Q: What surface of the target does the binder cover?

A: A patch of helices, strands and loops, rich in tyrosines and basic side chains, on a PadR family transcriptional regulator from Bacillota.

Q: Here is the target: MNIQFKKGALEMIVLLIIKKEPQYGYSLVQNISKHMMIAEGTVYPLLRRLVKESCLTTYYEPSMEGPARKYYELTRVGNQRLQQLKSEWHEFVSIVKIFIEESECE

And here is the starting antibody Fv: VH: EVQLVQSGAEVKKPGSSVKVSCKASGGTFGGLLFSWVRQAPGQGLEWMGAIFLRQGTANYAQKFQGRVTITADESTSTAYMELSSLRSEDTAVYYCARIHLESFFAYYWGQGTLVTVSS VL: NFMLTQPHSVSESPGKTVTISCTRSSGNIGDDSVQWYQQRPGSAPTTVIYEHKMRASGVPDRFSGSIDSSSNSASLTISGLKTEDEADYYCQSEEDDPFIMVFGGGTKLTVL

Here is the predicted structure of the unmutated complex.
């Protein structure tokens, strides 16, 4: 898959996974990796940005052997962002489909 | 419990290279990012670079770009730092640290490796 | 890129409270995490505070961290000061994309 397509959809994918249930960074990377190759260095900066933009909140779970584990949870603002992204994605796909069909006809 | 064990002290001539190892043992592994930090005598901590162990991709401080190479061997949980074209100013204790990826902070530190560059 | 500035030294008597500051030169102190490391002479650093205020395992609750957006700074506060707290203390923050660690210059704490 082209890297620009991955980056264009990654924010929406991250929000979709977190909407289903809260994630910690490693679990999120594992979930995405089931379907596409992704670098941890791409996912963690995105998570930090989404927190700064109030699309995610964080909470900690204690750990016996290290730092507390940081979980990400979807906010109301984040869910609104997600619905907007889904709408824009559907519109984009519809537009691209028009041009693909035009090139295959005639 | 997590331990980071580094290779032993080294004495080097100017213009040569040094390669320091850092082996992680114990504890649970998740999100493996290793960082290298040095400290010249009487000075503060200076970041050199880091490597994402699973992907093998490294990032370097601007100051060391071109002279430092950071590599890793996931199968042995070992990170390596090689510094070339050594100068007397490179005399320092070199530390590895394990970075937690959510906030990019060092939680576990190695014992340090003294590298002395003398003519 | 930003810098973190710490005082060169601070001192205080046993049982008292000391605060070590860490001022960020540009951007906002709250945009990135702030860590505090303790280093005794001849030893590797150890983590005392991460994520502004989280204590590392085994760190007494008399150690606390905070940030102040108005002064663009972080603080490490040690109450009930003990002679064993005498050490160098470093603050650290980061940039991402690309990943960069930024250390303060360090503060020598003397317990008199």
């Amino acid at each position: 898959m082209n890297i620009q397509f991955k980056k264009g959809a990654l924010e929406m994918i991250v929000l979709l996974i977190i909407k289903k249930e809260p994630q910690y960074g490693y679990s999120l990377v594992q979930n995405i990796s089931k379907h596409m190759m992704i670098a941890e260095g791409t996912v963690y900066p995105l998570l930090r940005r989404l927190v700064k933009e109030s699309c995610l909140t964080t909470y900690y779970e204690p750990s016996m052997e290290g730092p507390a584990r940081k979980y990400y949870e979807l906010t109301r603002v984040g869910n609104q962002r997600l619905q907007q992204l889904k709408s824009e994605w559907h519109e984009f796909v519809s537009i691209v489909k028009i041009f693909i069909e035009e090139s295959e006809c005639e | 419990e997590v331990q980071l064990v580094q290779s032993g002290a080294e004495v080097k001539k100017p213009g040569s290279s040094v390669k320091v190892s850092c082996k992680a043992s114990g504890g649970t592994f998740g999100g493996l990012l290793f960082s290298w930090v040095r400290q010249a005598p009487g000075q503060g901590l200076e970041w050199m670079g880091a490597i994402f162990l699973r992907q093998g991709t490294a990032n370097y401080a601007q100051k060391f770009q071109g002279r430092v190479t950071i590599t890793a061997d996931e199968s042995t949980s070992t990170a390596y730092m090689e510094l070339s074209s050594l100068r007397s100013e490179d005399t320092a204790v070199y530390y590895c640290a394990r970075i937690h990826l959510e906030s990019f902070f060092a939680y576990y530190w190695g014992q340090g490796t003294l590298v002395t560059v003398s003519s | 890129n930003f810098m973190l500035t710490q005082p060169h030294s601070v001192s205080e008597s046993p049982g008292k409270t000391v605060t070590i500051s860490c001022t960020r030169s540009s951007g906002n102190i709250g945009d990135d995490s702030v860590q505090w490391y303790q280093q005794r002479p001849g030893s590797a650093p150890t983590t005392v505070i991460y994520e502004h205020k989280m204590r590392a395992s085994g760190v007494p609750d008399r150690f606390s961290g905070s940030i102040d957006s108005s002064s663009n700074s972080a603080s490490l506060t040690i109450s009930g000061l003990k002679t064993e707290d005498e050490a160098d203390y470093y603050c650290q923050s980061e940039e991402d994309d690309p990943f960069i660690m930024v250390f303060g210059g360090g503060t020598k704490l003397t317990v008199l």

How should I read the results?

A: All structures and binding effects here are computed, and only experiments could confirm them. H: and L: mark the binder's heavy and light chains, each numbered sequentially; unprefixed residues are the target's. Each step is compared with the parent, the best design so far.

Q: The start has no reliable pose, so its contacts are unknown. Does binding get worse or better with H:Gly30→Ile and H:Tyr107→Phe?

A: Worse, most likely. The pose stays uncertain, so no contact explains why.

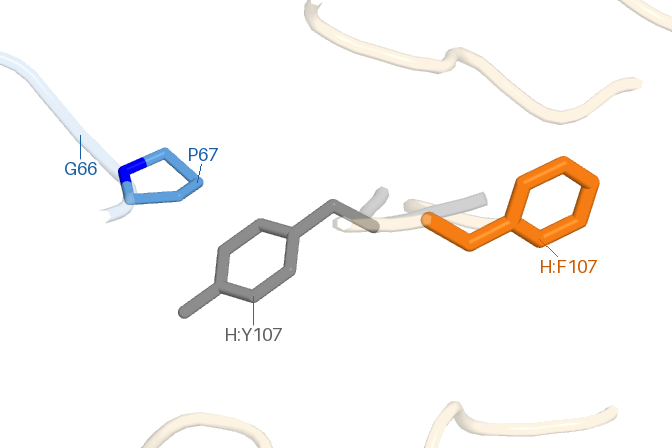
H:Tyr107→Phe with Gly66 and Pro67, showing the old side chain in gray, the new in orange and target residues in blue. Only one of the repeated predictions is pictured each time, with dashes for its possible hydrogen bonds; the text counts only contacts that most of the models share.

Q: Is it a worse binder than the parent after H:Leu101→Val and H:Phe105→Gly?

A: Yes, it is predicted to bind worse. Both mutations shrink CDR-H3 side chains, but there is still no dependable pose to interpret.

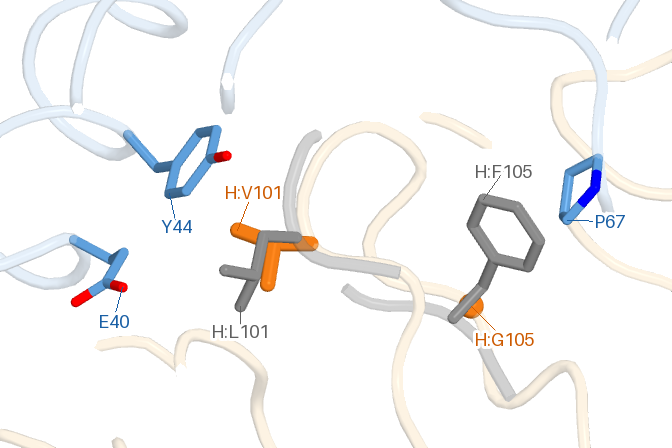
H:Leu101→Val and H:Phe105→Gly with Glu40, Tyr44 and Pro67.

Q: Can H:Ser103→Ile with H:Tyr108→Phe out-bind the parent?

A: No, it is expected to fall short. CDR-H3 loses two hydroxyls, and its placement remains unresolved.

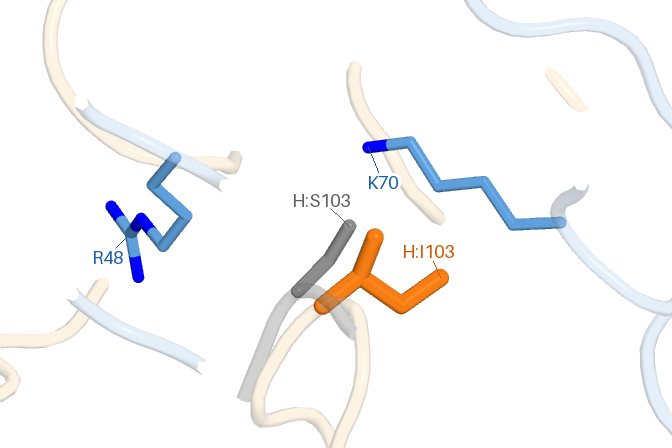
H:Ser103→Ile with Arg48 and Lys70.

Q: Is binding worse or better with H:Gly31→Val and L:Glu51→Tyr?

A: Worse, most likely, again without trustworthy contacts. The start remains the parent.

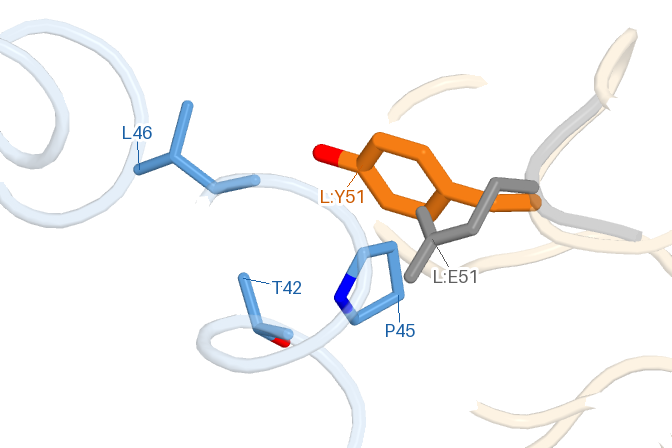
L:Glu51→Tyr with Thr42, Pro45 and Leu46, the old binder overlaid on the new pose.

Q: Is it a worse binder after H:Phe29→Glu, H:Gly31→Pro and L:Met54→Leu?

A: No, it is predicted to bind better, and all three carry forward. A pose emerges: in CDR-H1, H:Pro31 rests against Tyr26 and Tyr44 and H:Glu29 grazes Tyr26, while L:Leu54 in CDR-L2 meets Tyr60. Proline may stiffen its loop against the rings, though no mutation is tested alone.

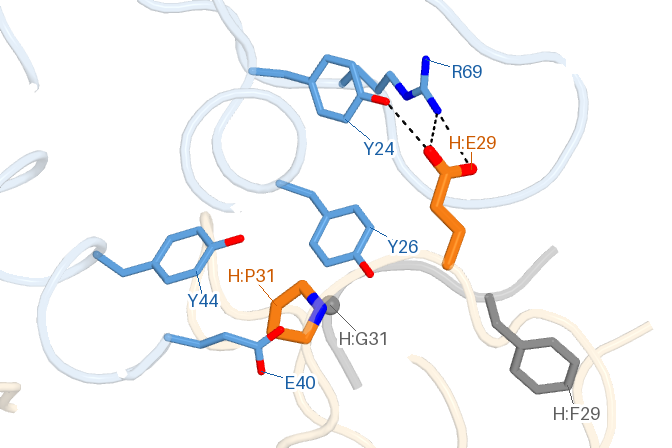
H:Gly31→Pro and H:Phe29→Glu with Tyr26, Tyr44 and their neighbours.

Q: H:Gln55 in CDR-H2 touches Ala39, and H:His100 in CDR-H3 touches Pro67. Can H:Gln55→Asp with H:His100→Leu out-bind the parent?

A: Yes, in the model it can, and both stay. Each keeps its partner, although H:Asp55 sits near the similarly charged Glu40. Leucine may suit the nonpolar proline ring, but the contacts hardly explain the gain.

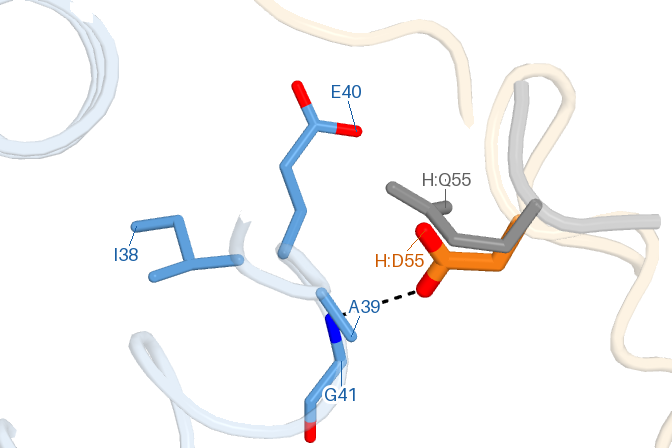
H:Gln55→Asp with Ile38, Ala39, Glu40 and Gly41.

Q: H:Glu102 lies against Lys70, while L:Pro98 in CDR-L3 has no lasting contact. Is binding worse or better with H:Glu102→Asp and L:Pro98→Leu?

A: Far better, most likely, making this the parent. The pose shifts. H:Asp102 hydrogen-bonds to Tyr44 and the backbone of Gly25 and Tyr26, and pairs backbone to backbone with Lys70. L:Leu98 meets Pro45, H:Phe52 reaches Tyr44 and H:Arg54 bonds to Tyr26, while H:Leu100 and H:Tyr107 leave Pro67. The shorter acid plausibly fits a tight polar site, though the leucine may contribute too.

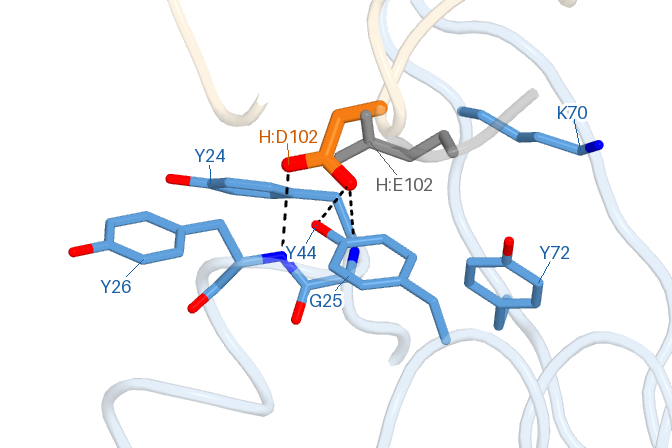
H:Glu102→Asp with Gly25, Tyr26, Tyr44 and Lys70.

Q: H:Asp55 now bonds to the backbone of Glu40 and Gly41, L:Asp32 forms a salt bridge with Lys52, and L:Glu51 bonds to Tyr60. Is it a worse binder after H:Asp55→Tyr, L:Asp32→Thr and L:Glu51→Ile?

A: Yes, predicted binding is far worse, and the pose becomes unreliable. Removing three carboxylates together probably strips away polar anchors.

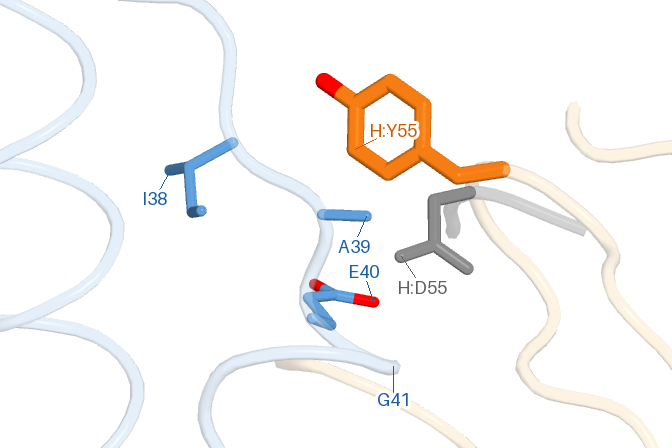
H:Asp55→Tyr with Ala39, Glu40 and Gly41.

Q: H:Pro31 touches Tyr26 and Glu40, H:Phe104 lies on Tyr60 and Ala68, and L:Asp32 pairs with Lys52. Can H:Pro31→Gly, H:Phe104→Met and L:Asp32→Ile out-bind the parent?

A: No, the variant is expected to fall short. The glycine and isoleucine hold no stable contact, and the methionine only brushes Arg48. The pose shifts, and a new salt bridge from H:Glu29 to Arg69 apparently cannot repay the losses.

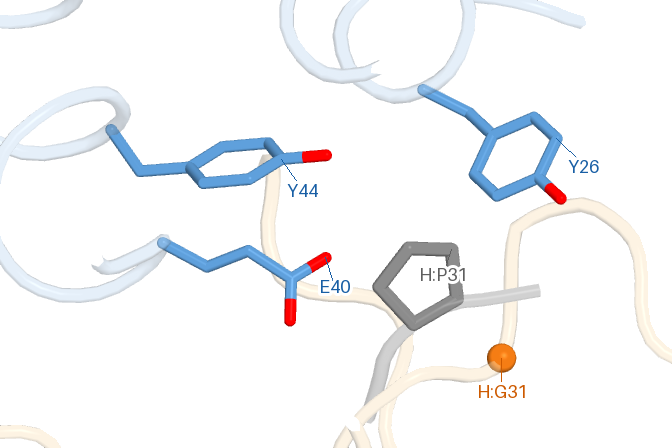
H:Pro31→Gly with Tyr26, Glu40 and Tyr44.

Q: H:Phe52 covers Glu40, Gly41 and Tyr44. L:Asp97 touches Pro45, Arg48 and Arg49 and pairs with Lys52. Is binding worse or better with H:Phe52→Leu and L:Asp97→Tyr, plus H:Phe104→Tyr at the Tyr60 and Ala68 contact?

A: Far worse, most likely. Both tyrosines keep the earlier packing, but L:Tyr97 cannot form the salt bridge, and H:Leu52 merely skims Glu40 and Gly41. The lost charge, the lost ring or both could be responsible.

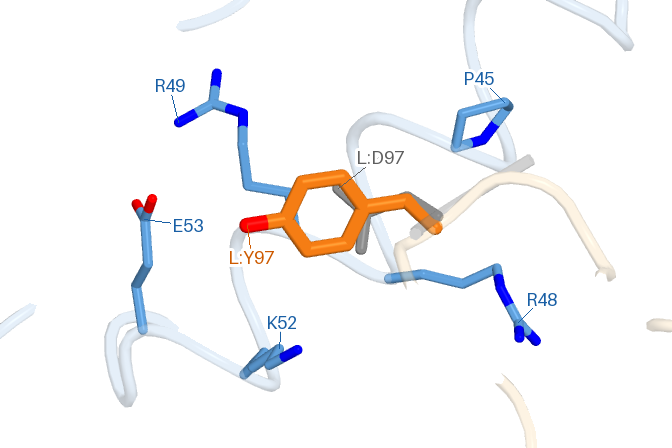
L:Asp97→Tyr with Pro45, Arg48, Arg49 and Lys52.

Q: H:Leu32 has no regular partner, and H:Thr57 touches Gly41. Is it a worse binder after H:Leu32→Lys and H:Thr57→Asp?

A: Yes, it is modelled to bind worse. Neither new residue holds the target, and H:Phe52 loses Tyr44. Another acid may be unwelcome in the loop facing Glu40.

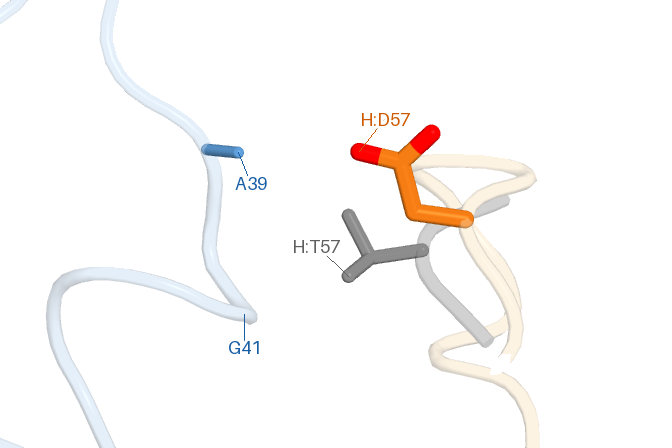
H:Thr57→Asp with Ala39 and Gly41.

Q: H:Arg54 bonds to Tyr26 and pairs with Glu40, while L:Phe99 covers Tyr44, Pro45 and Arg48. Can H:Arg54→Leu with L:Phe99→Ile out-bind the parent?

A: No, the prediction is roughly a tie, so the parent stays. H:Leu54 still touches Tyr26 and Glu40, while L:Ile99 keeps only Pro45. New backbone hydrogen bonds from H:Leu53 and H:Leu54 to Glu40 may offset the losses.

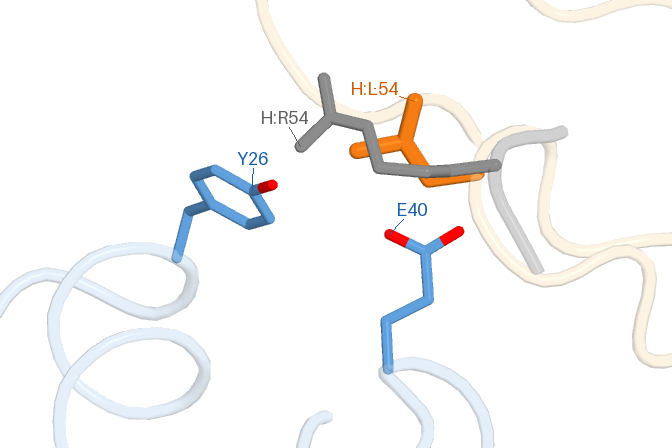
H:Arg54→Leu with Tyr26 and Glu40.

Q: H:Leu101 rests on Tyr44, and L:Asp32 pairs with Lys52. Is binding worse or better with H:Leu101→Ile and L:Asp32→Glu?

A: Far worse, most likely. Both contacts survive, but H:Ser103 loses its bond to Ala68, and H:Phe104 leaves Tyr60 and Ala68. Branching nearer the backbone, or the longer acid, may displace CDR-H3.

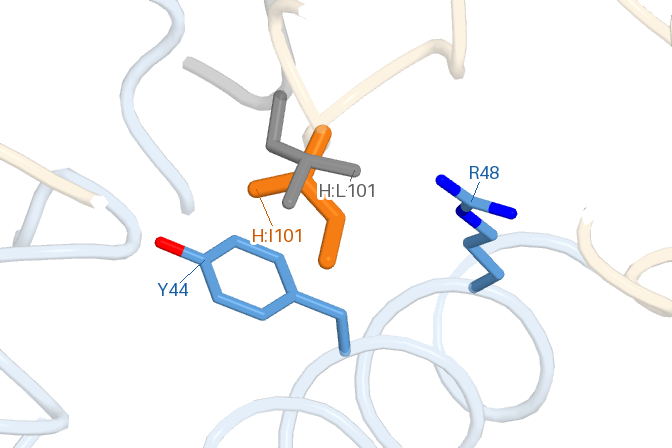
H:Leu101→Ile with Tyr44 and Arg48.

Q: H:Phe52 covers Glu40, Gly41 and Tyr44, while H:Ser103 touches Pro67 and bonds to the Ala68 backbone. Is it a worse binder after H:Phe52→Thr and H:Ser103→Ala?

A: Yes, computed binding is far worse. H:Thr52 scarcely reaches Glu40, and H:Ala103 keeps Pro67 but lacks the bonding hydroxyl. H:Thr57, L:Asp97 and L:Leu98 also lose contacts, suggesting a wider loosening.

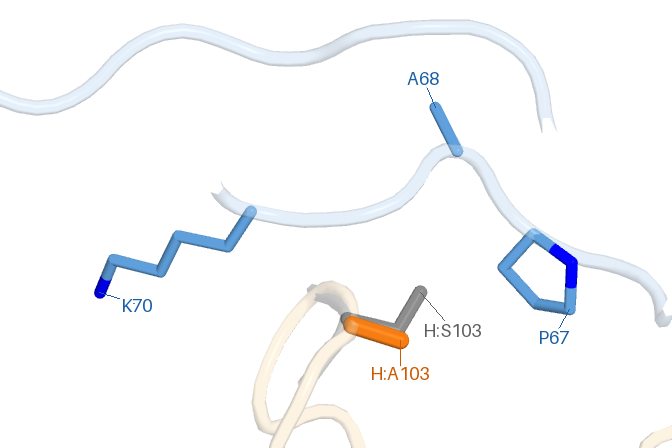
H:Ser103→Ala with Pro67, Ala68 and Lys70.

Q: Neither H:Leu32 nor H:Ala106 consistently touches the target. Can H:Leu32→Lys with H:Ala106→Leu out-bind the parent?

A: Yes, it is predicted to, and both are kept. Neither new side chain engages the target, but H:Leu100 regains Pro67. The effect may come through loop shape; the contacts leave the cause open.

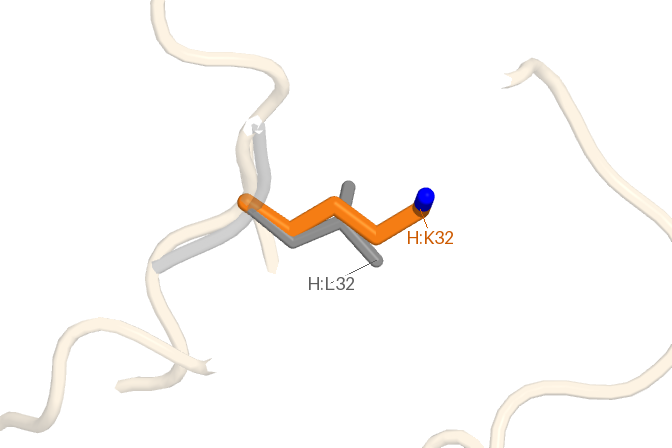
H:Leu32→Lys, with no target residue near enough to show.

Q: Which design is best overall?

A: This last one, with a confidently modelled interface and far better predicted binding than the start: VH: EVQLVQSGAEVKKPGSSVKVSCKASGGTEGPKLFSWVRQAPGQGLEWMGAIFLRDGTANYAQKFQGRVTITADESTSTAYMELSSLRSEDTAVYYCARILLDSFFLYYWGQGTLVTVSS VL: NFMLTQPHSVSESPGKTVTISCTRSSGNIGDDSVQWYQQRPGSAPTTVIYEHKLRASGVPDRFSGSIDSSSNSASLTISGLKTEDEADYYCQSEEDDLFIMVFGGGTKLTVL

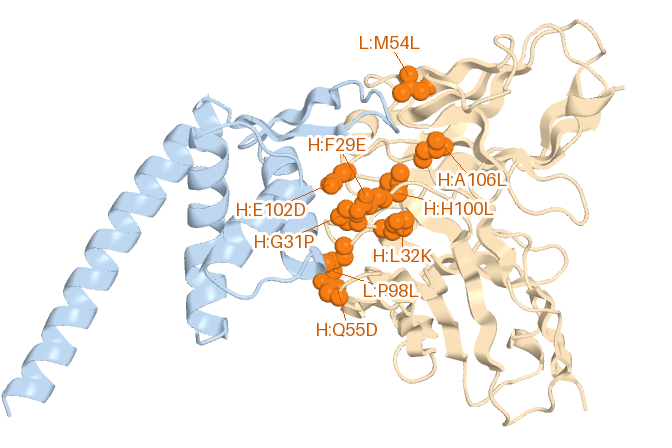
The final complex, with the target pale blue, the binder pale orange and side chains changed from the start as orange spheres.

Q: What does this target want from a binder?

A: The predictions favor short polar side chains that reach its backbone: H:Asp102 at Gly25 and Tyr26, H:Asp55 at Glu40 and Gly41, and H:Ser103 at Ala68. They favor nonpolar packing around Tyr44 and Pro45 from H:Pro31, H:Phe52, H:Leu101 and L:Leu98, with H:Phe104 on Tyr60. Light-chain acids complete the interface, L:Asp32 at Lys52 and L:Glu51 at Tyr60.

They disfavor shrinking H:Phe52, replacing those acids or L:Asp97 with neutral residues, and assuming that conservative swaps are harmless. Because the mutations come in groups, each single-position preference remains an inference.